The target is a DUF3303 family protein from unclassified Methanomassiliicoccales, or possibly one domain of it.

Target sequence: MTYCMVTHSWKSEQYKLVARKVIEALQNLPKGTAIISSHVDARLNSAWCVYETGNPDELVSYLVKSVPEMTSQAIPVIQFFPPCADLYKMIHVMSQ

Starting antibody Fv, numbered sequentially along each chain: VH: EVQLVESGGGLVKPGGSLKLSCAASGFTFDDYNMSWVRQTPEKRLEWVAMISNDGDLKYYPDSVKGRFTISRDNAKNTLYLQMSSLRSEDTAMYYCARSYGQNSFGYWGQGTLVTVSS VL: DIQMTQSPASQSASLGESVTITCLASQTINDHLAWYQQKPGKSPQLLIYAAKYLMDGVPSRFSGSGSGTKFSFKISSLQAEDFVSYYCQQGYSDLLTFGGGTKLEIK

Predicted structure:
Amino acid sequence: MTYCMVTHSWKSEQYKLVARKVIEALQNLPKGTAIISSHVDARLNSAWCVYETGNPDELVSYLVKSVPEMTSQAIPVIQFFPPCADLYKMIHVMSQ
Amino acid sequence: EVQLVESGGGLVKPGGSLKLSCAASGFTFDDYNMSWVRQTPEKRLEWVAMISNDGDLKYYPDSVKGRFTISRDNAKNTLYLQMSSLRSEDTAMYYCARSYGQNSFGYWGQGTLVTVSS
Amino acid sequence: DIQMTQSPASQSASLGESVTITCLASQTINDHLAWYQQKPGKSPQLLIYAAKYLMDGVPSRFSGSGSGTKFSFKISSLQAEDFVSYYCQQGYSDLLTFGGGTKLEIK
């Protein structure tokens, strides 16, 4: 299980269609995947979403197929603030 | 279940005008951007117009800009292409196409043939 | 305008072989590339969008890859119905362009 940030973009005039498809897609996420946070830019054409998943490639494929109007990319991330358990584990290991 | 049916093609002399129609069914028409794509006798595919889902944005390549006008009537689920100042190089099969993602064309009609000949 | 250079223009192959078709973009189009199949007398059909994602119902012997400026389309284990025409198309700019097409012929 890791956190990954998935970046999304779409044509802004399609934001209503994208929103409807995203809402449905989030209700049917692959097993072992959960959304942690989501931020949409004020222009309504981009989003940054953090997921917890054991398979980021499966998650991206699922999202692209569920919402073809949306471009999606994922990278692994660690929550720095507020500090998460993984960050404290990393700090502990580094202090040995 | 997505259907796109073009009509209005025919034979026209150079300098003439023609209006194409595309009747759409099987989907929520005003959710999607729509395009016209033509195929020349040499089998080249050329995009010729795109209109946003609400009709506010219209795009054309330089080859047709100023001569062709794309429009839509969302109440009638119909897409239009008004062509004027037609040239022999405009001879092609004209397809109505619905967007899918990243400006791809997920659904195409059967086409309507436009022949520009003296 | 973004120019799409598709090669080869024509290709002969036998049943069961694999073929690869290439498209080159004159500038980066990220992954905004689609592949179409066109059977004689029919309209084009979208097979692949976003460079690599197959449309529903498209056989797994079709695949796409690439990003940036160079893209490949592969058909593995050619079937008789695959000997038709194929086109790439970029959707990155608001001025959409197609490759010149590839006609696949049976030997």

All structures and effects described here are predictions from a structural model, plausible but not verified by measurement.

The first mutant carries light-chain Tyr49Gly. This framework tyrosine packs against target Val64 and Pro68 and hydrogen-bonds to the Val64 backbone. The variant shows much poorer predicted binding than the starting design, which remains the incumbent. No reliable pose emerges, probably because glycine leaves nothing to cover these nonpolar residues.

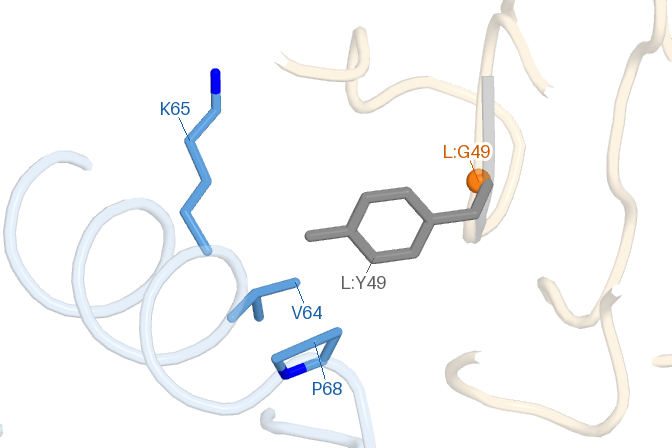
Light-chain Tyr49Gly, laid onto the earlier pose, with the old side chain gray, the new residue orange and target Val64, Lys65 and Pro68 blue. The close-ups each come from a single predicted structure, whose polar contacts are dashed; the text follows the consensus of the predictions, so the two can differ.

Heavy-chain Leu57Tyr enlarges a CDR-H2 residue that only grazes target Glu13. Against the incumbent, modelled binding is weaker. The mutant cannot be placed with confidence, and so marginal an original contact does little to explain the loss.

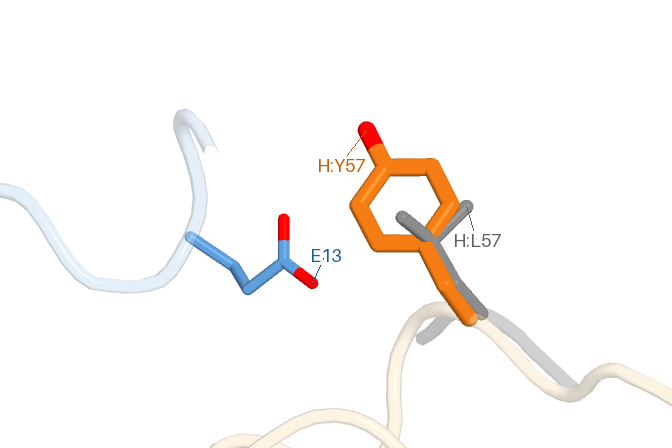
Heavy-chain Leu57Tyr beside target Glu13.

Heavy-chain Tyr32Phe removes the hydroxyl from a CDR-H1 ring resting on Leu17 in a target helix, while light-chain Tyr49Asn replaces the ring on target Val64 and Pro68. The pair seems to hurt predicted binding severely, and the pose is uncertain. A small amide is presumably a poor substitute for the light-chain ring, although the two effects cannot be separated.

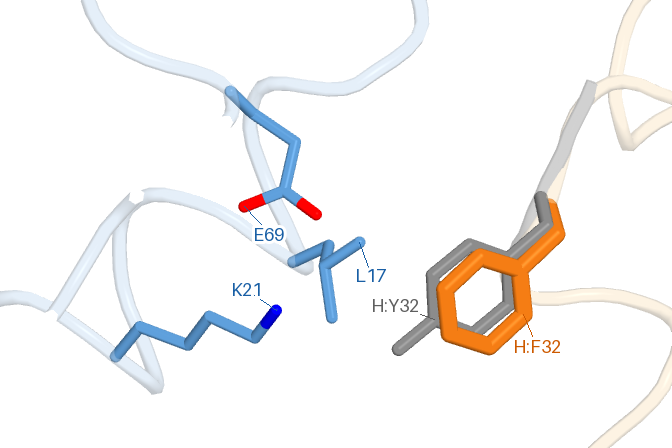
Heavy-chain Tyr32Phe, laid onto the earlier pose, with target Leu17, Lys21 and Glu69.

The next mutant combines heavy-chain Tyr100His, in CDR-H3, with light-chain Tyr49Gln. Both tyrosines pack on target Pro68, and the latter also contacts Val64. Together, the replacements give a computed affinity that is badly compromised. The model finds no dependable arrangement. More polar side chains may suit the proline poorly, but neither replacement can be singled out.

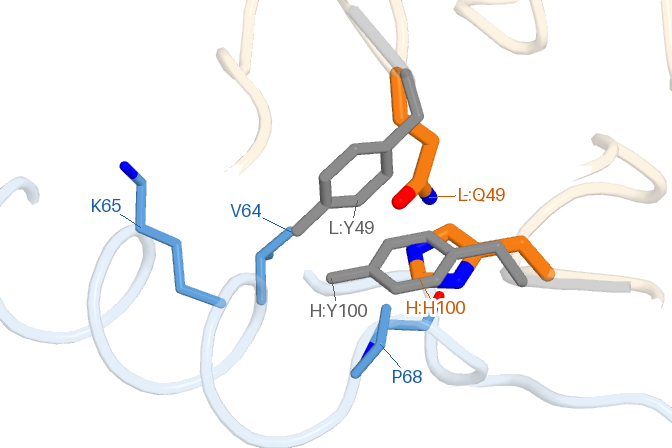
Light-chain Tyr49Gln and heavy-chain Tyr100His, laid onto the earlier pose, with target Val64, Lys65 and Pro68.

Heavy-chain Ser99Asp alters a CDR-H3 serine that scarcely reaches Gln14 in a target loop. This mutant is expected to bind more avidly than the incumbent, and takes its place. Asp99 hydrogen-bonds to Gln14, while heavy-chain Gln102 exchanges its hydrogen bond to target Thr71 for packing. The gain likely comes from a carboxylate that reaches farther than the serine hydroxyl and readily accepts a bond from the glutamine amide.

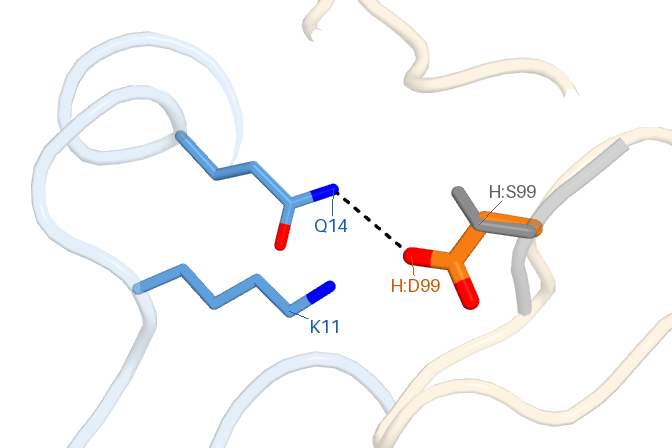
Heavy-chain Ser99Asp with target Lys11 and Gln14.

Light-chain Tyr53Thr shortens a CDR-L2 residue lying against Ser61 and Val64 on a target helix. The variant shows poorer modelled binding, so the Asp99 design stands. Threonine only brushes Val64, and heavy-chain Gln102 no longer packs on target Thr71. A short, branched side chain apparently cannot span the helical surface that the ring covers.

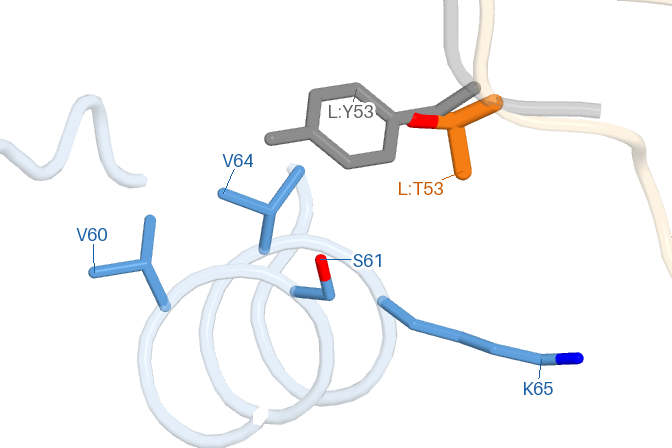
Light-chain Tyr53Thr with target Val60, Ser61, Val64 and Lys65.

Heavy-chain Asn53Met replaces a CDR-H2 amide that packs on target Glu13 and hydrogen-bonds to its backbone. Relative to the incumbent, predicted binding is much weaker. Methionine packs on Glu13 and Gln14 without that bond. Heavy-chain Asn33 also loses its hydrogen bond to Glu13, and heavy-chain Gln102 its packing on target Thr71. A longer, nonpolar side chain may unsettle the contacts around this polar loop.

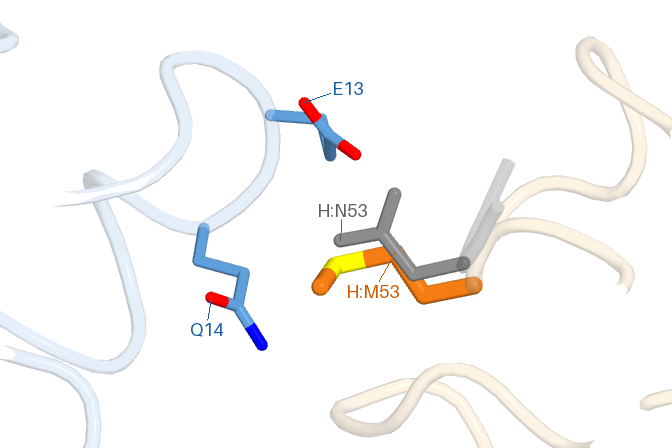
Heavy-chain Asn53Met with target Glu13 and Gln14.

Heavy-chain Tyr100Met exchanges the CDR-H3 ring on target Pro68 for a flexible chain. The replacement appears to hurt computed binding and is not kept. Methionine still packs on Pro68, but light-chain Tyr49 ceases to. Aromatic faces stack well against proline, and this ring may also help hold the proline against the light chain.

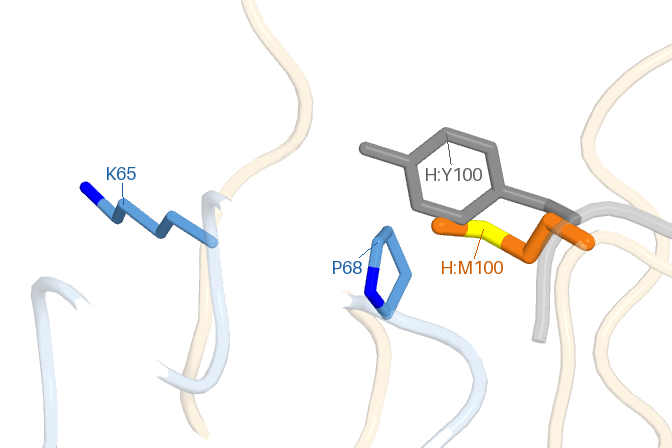
Heavy-chain Tyr100Met with target Lys65 and Pro68.

Heavy-chain Asn33Gln adds a methylene to a CDR-H1 amide that hydrogen-bonds to target Glu13. Introduced into the binder, it gives an improved predicted affinity, and the incumbent now carries Gln33 with Asp99. Gln33 bonds to target Lys11 instead, light-chain Asp94 gains a salt bridge to that lysine, and heavy-chain Gln102 trades packing on target Thr71 for a hydrogen bond to the Met70 backbone. Heavy-chain Asn53 gives up its bond to the Glu13 backbone. The longer amide seems to favor a network centered on Lys11 that outweighs the losses.

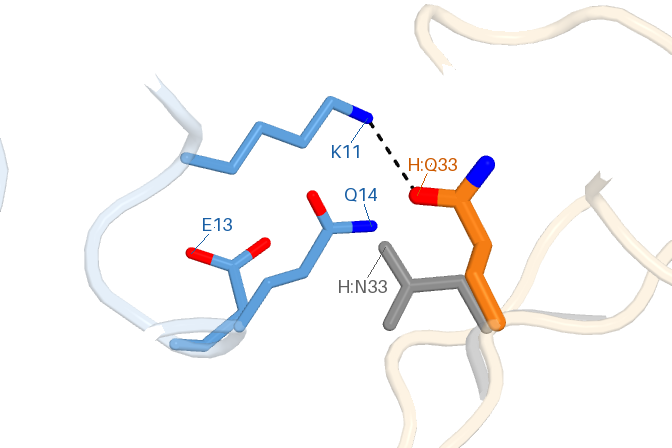
Heavy-chain Asn33Gln with target Lys11, Glu13 and Gln14.

Light-chain Tyr49Phe is paired with light-chain Ser93Thr. In the incumbent, Tyr49 packs on target Val64 and Pro68 and hydrogen-bonds to the Pro68 backbone, whereas Ser93, in CDR-L3, makes no stable target contact. The model suggests that this mutant should bind more avidly, and both replacements are carried forward. Phe49 preserves the packing, Thr93 likewise has no lasting contact, and heavy-chain Gln102 now bonds to the Pro68 backbone. Removing the hydroxyl may free that backbone for the glutamine, though a contribution from Thr93 cannot be excluded.

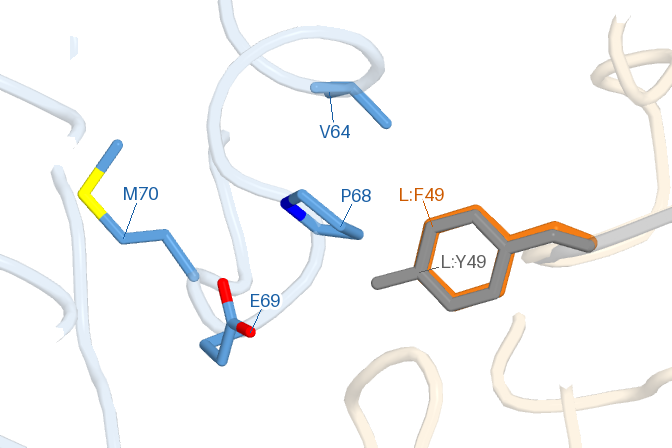
Light-chain Tyr49Phe with target Val64, Pro68, Glu69 and Met70.

Light-chain Asp31Asn neutralizes a CDR-L1 residue with no persistent target contact. The variant shows essentially unchanged predicted binding, and the incumbent is retained. Asparagine does not engage the target either, so charge here probably matters little.

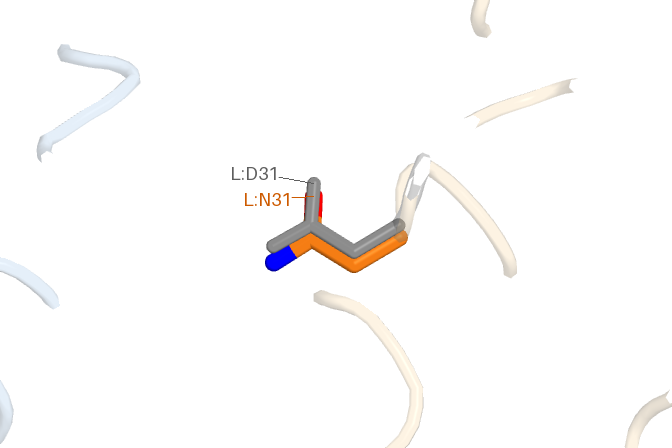
Light-chain Asp31Asn, with no target residue near enough to draw.

Light-chain Asp94Trp replaces the CDR-L3 carboxylate that forms a salt bridge with target Lys11. Compared with the incumbent, computed binding is far weaker. Tryptophan makes no consistent contact with the target. The likely cost is the lost charge pairing, for which a bulky neutral ring offers nothing in return.

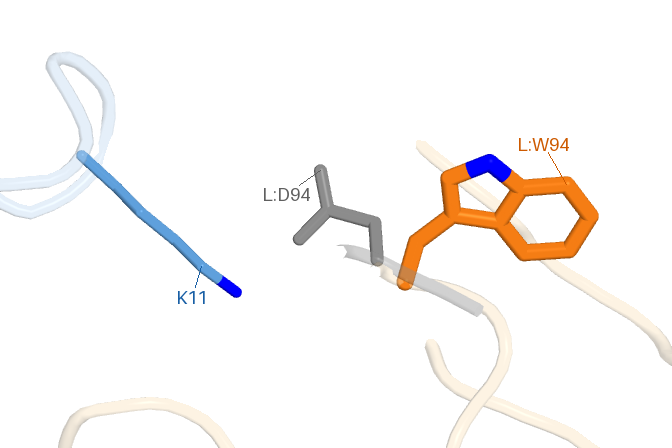
Light-chain Asp94Trp with target Lys11.

Heavy-chain Gly101Asp adds a side chain where CDR-H3 lightly touches target Pro68 and Glu69. It seems to hurt modelled binding greatly, and no credible pose is obtained. Crowding, repulsion from Glu69 or the loss of a backbone conformation peculiar to glycine could each be responsible.

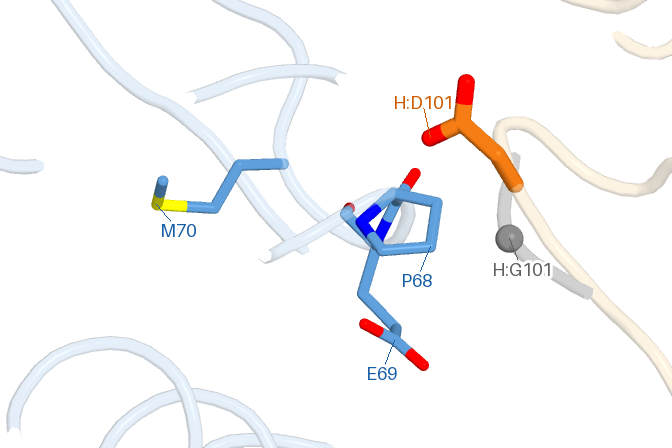
Heavy-chain Gly101Asp, laid onto the earlier pose, with target Pro68, Glu69 and Met70.

Heavy-chain Asn53Lys is combined with light-chain Phe49Ala. Asn53 now only skims target Glu13, while Phe49 packs on target Val64 and Pro68. The resulting predicted affinity is severely compromised, and the binding mode is unresolved. Loss of the ring fits the earlier nonaromatic replacements at light-chain position 49, but methionine also fares badly at heavy-chain position 53, so either change may contribute.

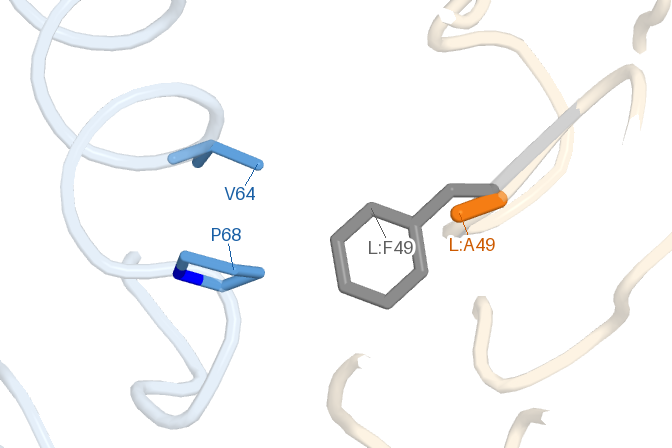
Light-chain Phe49Ala, laid onto the earlier pose, with target Val64 and Pro68.

Heavy-chain Asp99Ser and light-chain Phe49Tyr restore two starting residues, replacing the aspartate bonded to target Gln14 and the phenylalanine on target Val64 and Pro68. This mutant is predicted to bind less avidly than the incumbent. Serine hardly contacts Gln14, although tyrosine keeps the packing. Heavy-chain Gln102 leaves the Pro68 and Met70 backbone to bond to target Thr71, and light-chain His32 loses its own hydrogen bond to Thr71. This agrees with the idea that the hydroxyl competes with Gln102, but the lost Gln14 bond could also explain the decline.

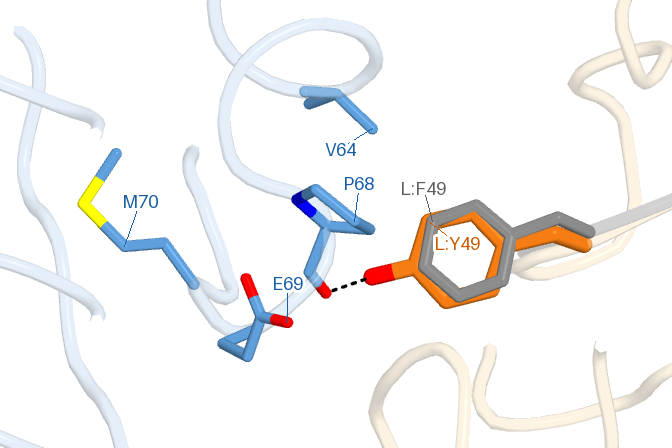
Light-chain Phe49Tyr with target Val64, Pro68, Glu69 and Met70.

Heavy-chain Gly101Glu places a longer acid at the glycine bordering target Pro68 and Glu69. The variant shows much poorer computed binding and, like the aspartate mutant, lacks a trustworthy pose. Extra reach evidently does not help. As both replacements are acidic, the effects of charge and size remain entangled.

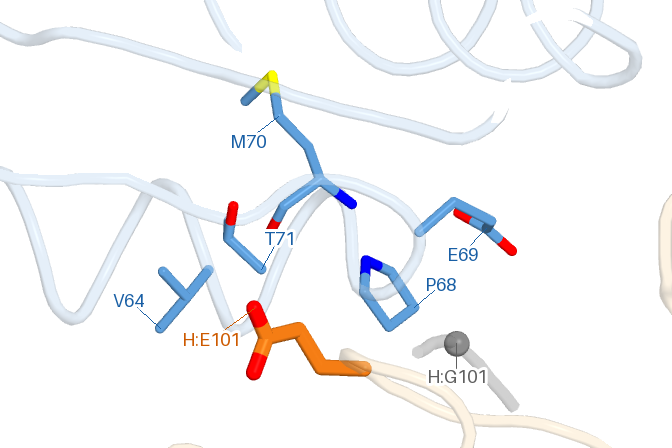
Heavy-chain Gly101Glu with target Val64, Pro68, Glu69, Met70 and Thr71.

Heavy-chain Tyr100Phe and Asn103Leu alter two CDR-H3 residues, the first packing on target Pro68 and the second hydrogen-bonding to target Lys11. Against the incumbent, expected binding is far weaker. Phe100 maintains the packing, but Leu103 makes only glancing contact with Lys11. Since leucine cannot accept a hydrogen bond from the lysine, it is the likelier cause, though this mutant alone cannot establish that.

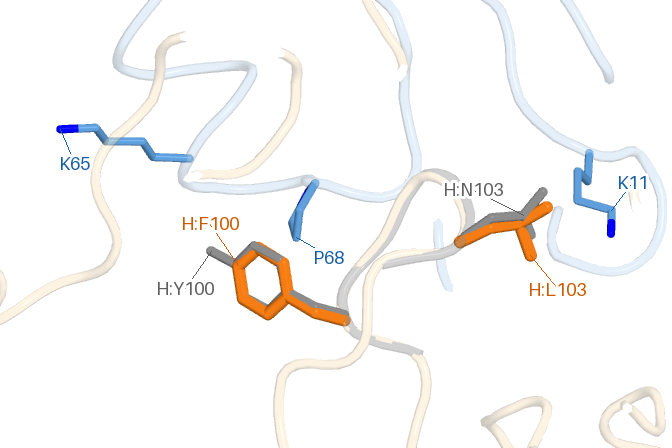
Heavy-chain Tyr100Phe and Asn103Leu with target Lys11, Lys65 and Pro68.

Heavy-chain Tyr100Phe, at the Pro68 contact, is next paired with light-chain His32Tyr. This CDR-L1 histidine packs on and hydrogen-bonds to Thr71 in a target strand. The pair seems roughly neutral for predicted binding and is not adopted. Phe100 stays on Pro68, and Tyr32 packs on Thr71 without the hydrogen bond. Heavy-chain Gln102 gains packing on Thr71 but loses its bond to the target Met70 backbone. Unless the replacements offset each other, the Tyr100 hydroxyl is dispensable, which points again to Asn103Leu in the preceding mutant.

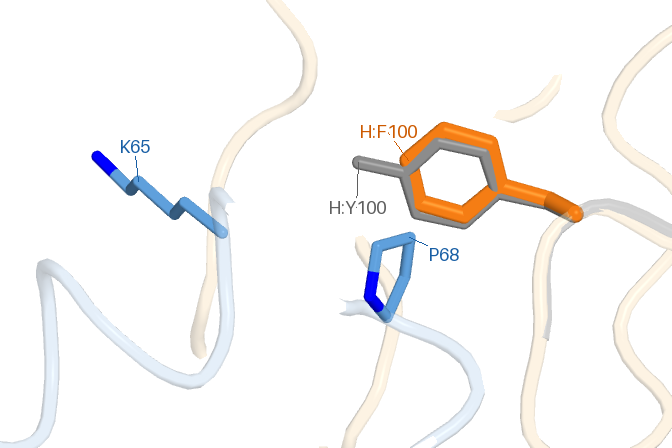
Heavy-chain Tyr100Phe with target Lys65 and Pro68.

The best design overall carries heavy-chain Asn33Gln and Ser99Asp with light-chain Tyr49Phe and Ser93Thr. Its predicted binding is far better than that of the starting design, and its interface is modelled with moderate confidence.

Final sequence: VH: EVQLVESGGGLVKPGGSLKLSCAASGFTFDDYQMSWVRQTPEKRLEWVAMISNDGDLKYYPDSVKGRFTISRDNAKNTLYLQMSSLRSEDTAMYYCARDYGQNSFGYWGQGTLVTVSS VL: DIQMTQSPASQSASLGESVTITCLASQTINDHLAWYQQKPGKSPQLLIFAAKYLMDGVPSRFSGSGSGTKFSFKISSLQAEDFVSYYCQQGYTDLLTFGGGTKLEIK

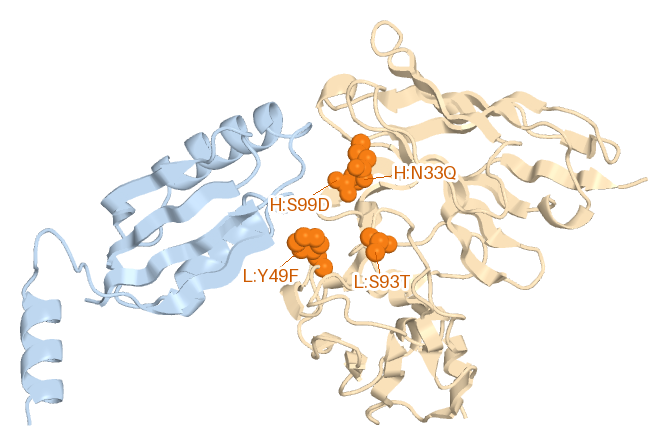
The final complex, with the target pale blue, the binder pale orange and side chains that differ from the start as orange spheres.

The predictions favor aromatic cover for the target's Val64 and Pro68 patch. Light-chain position 49 does best with phenylalanine, in the company of Thr93, and every mutant lacking a ring there fares much worse. Heavy-chain position 100 suits tyrosine, and probably phenylalanine, better than methionine. Light-chain Tyr53 extends this cover across target Ser61, Val64 and Lys65, and shortening it to threonine is disfavored.

At the target's Lys11 and Gln14 loop, the model prefers hydrogen-bond acceptors and negative charge: heavy-chain Gln33 and Asn103 and light-chain Asp94 for Lys11, and heavy-chain Asp99 for Gln14. Heavy-chain Gln102 bonds to the target Pro68 and Met70 backbone, and light-chain His32 engages Thr71. Heavy-chain Asp31 and Tyr32 pack on target Leu17, with Asp31 also forming a salt bridge to Arg20, although neither is tested alone.

The predictions argue against hydrophobic replacements for the partners of Lys11, acids in place of heavy-chain Gly101, methionine at heavy-chain position 53 and tyrosine at heavy-chain position 57.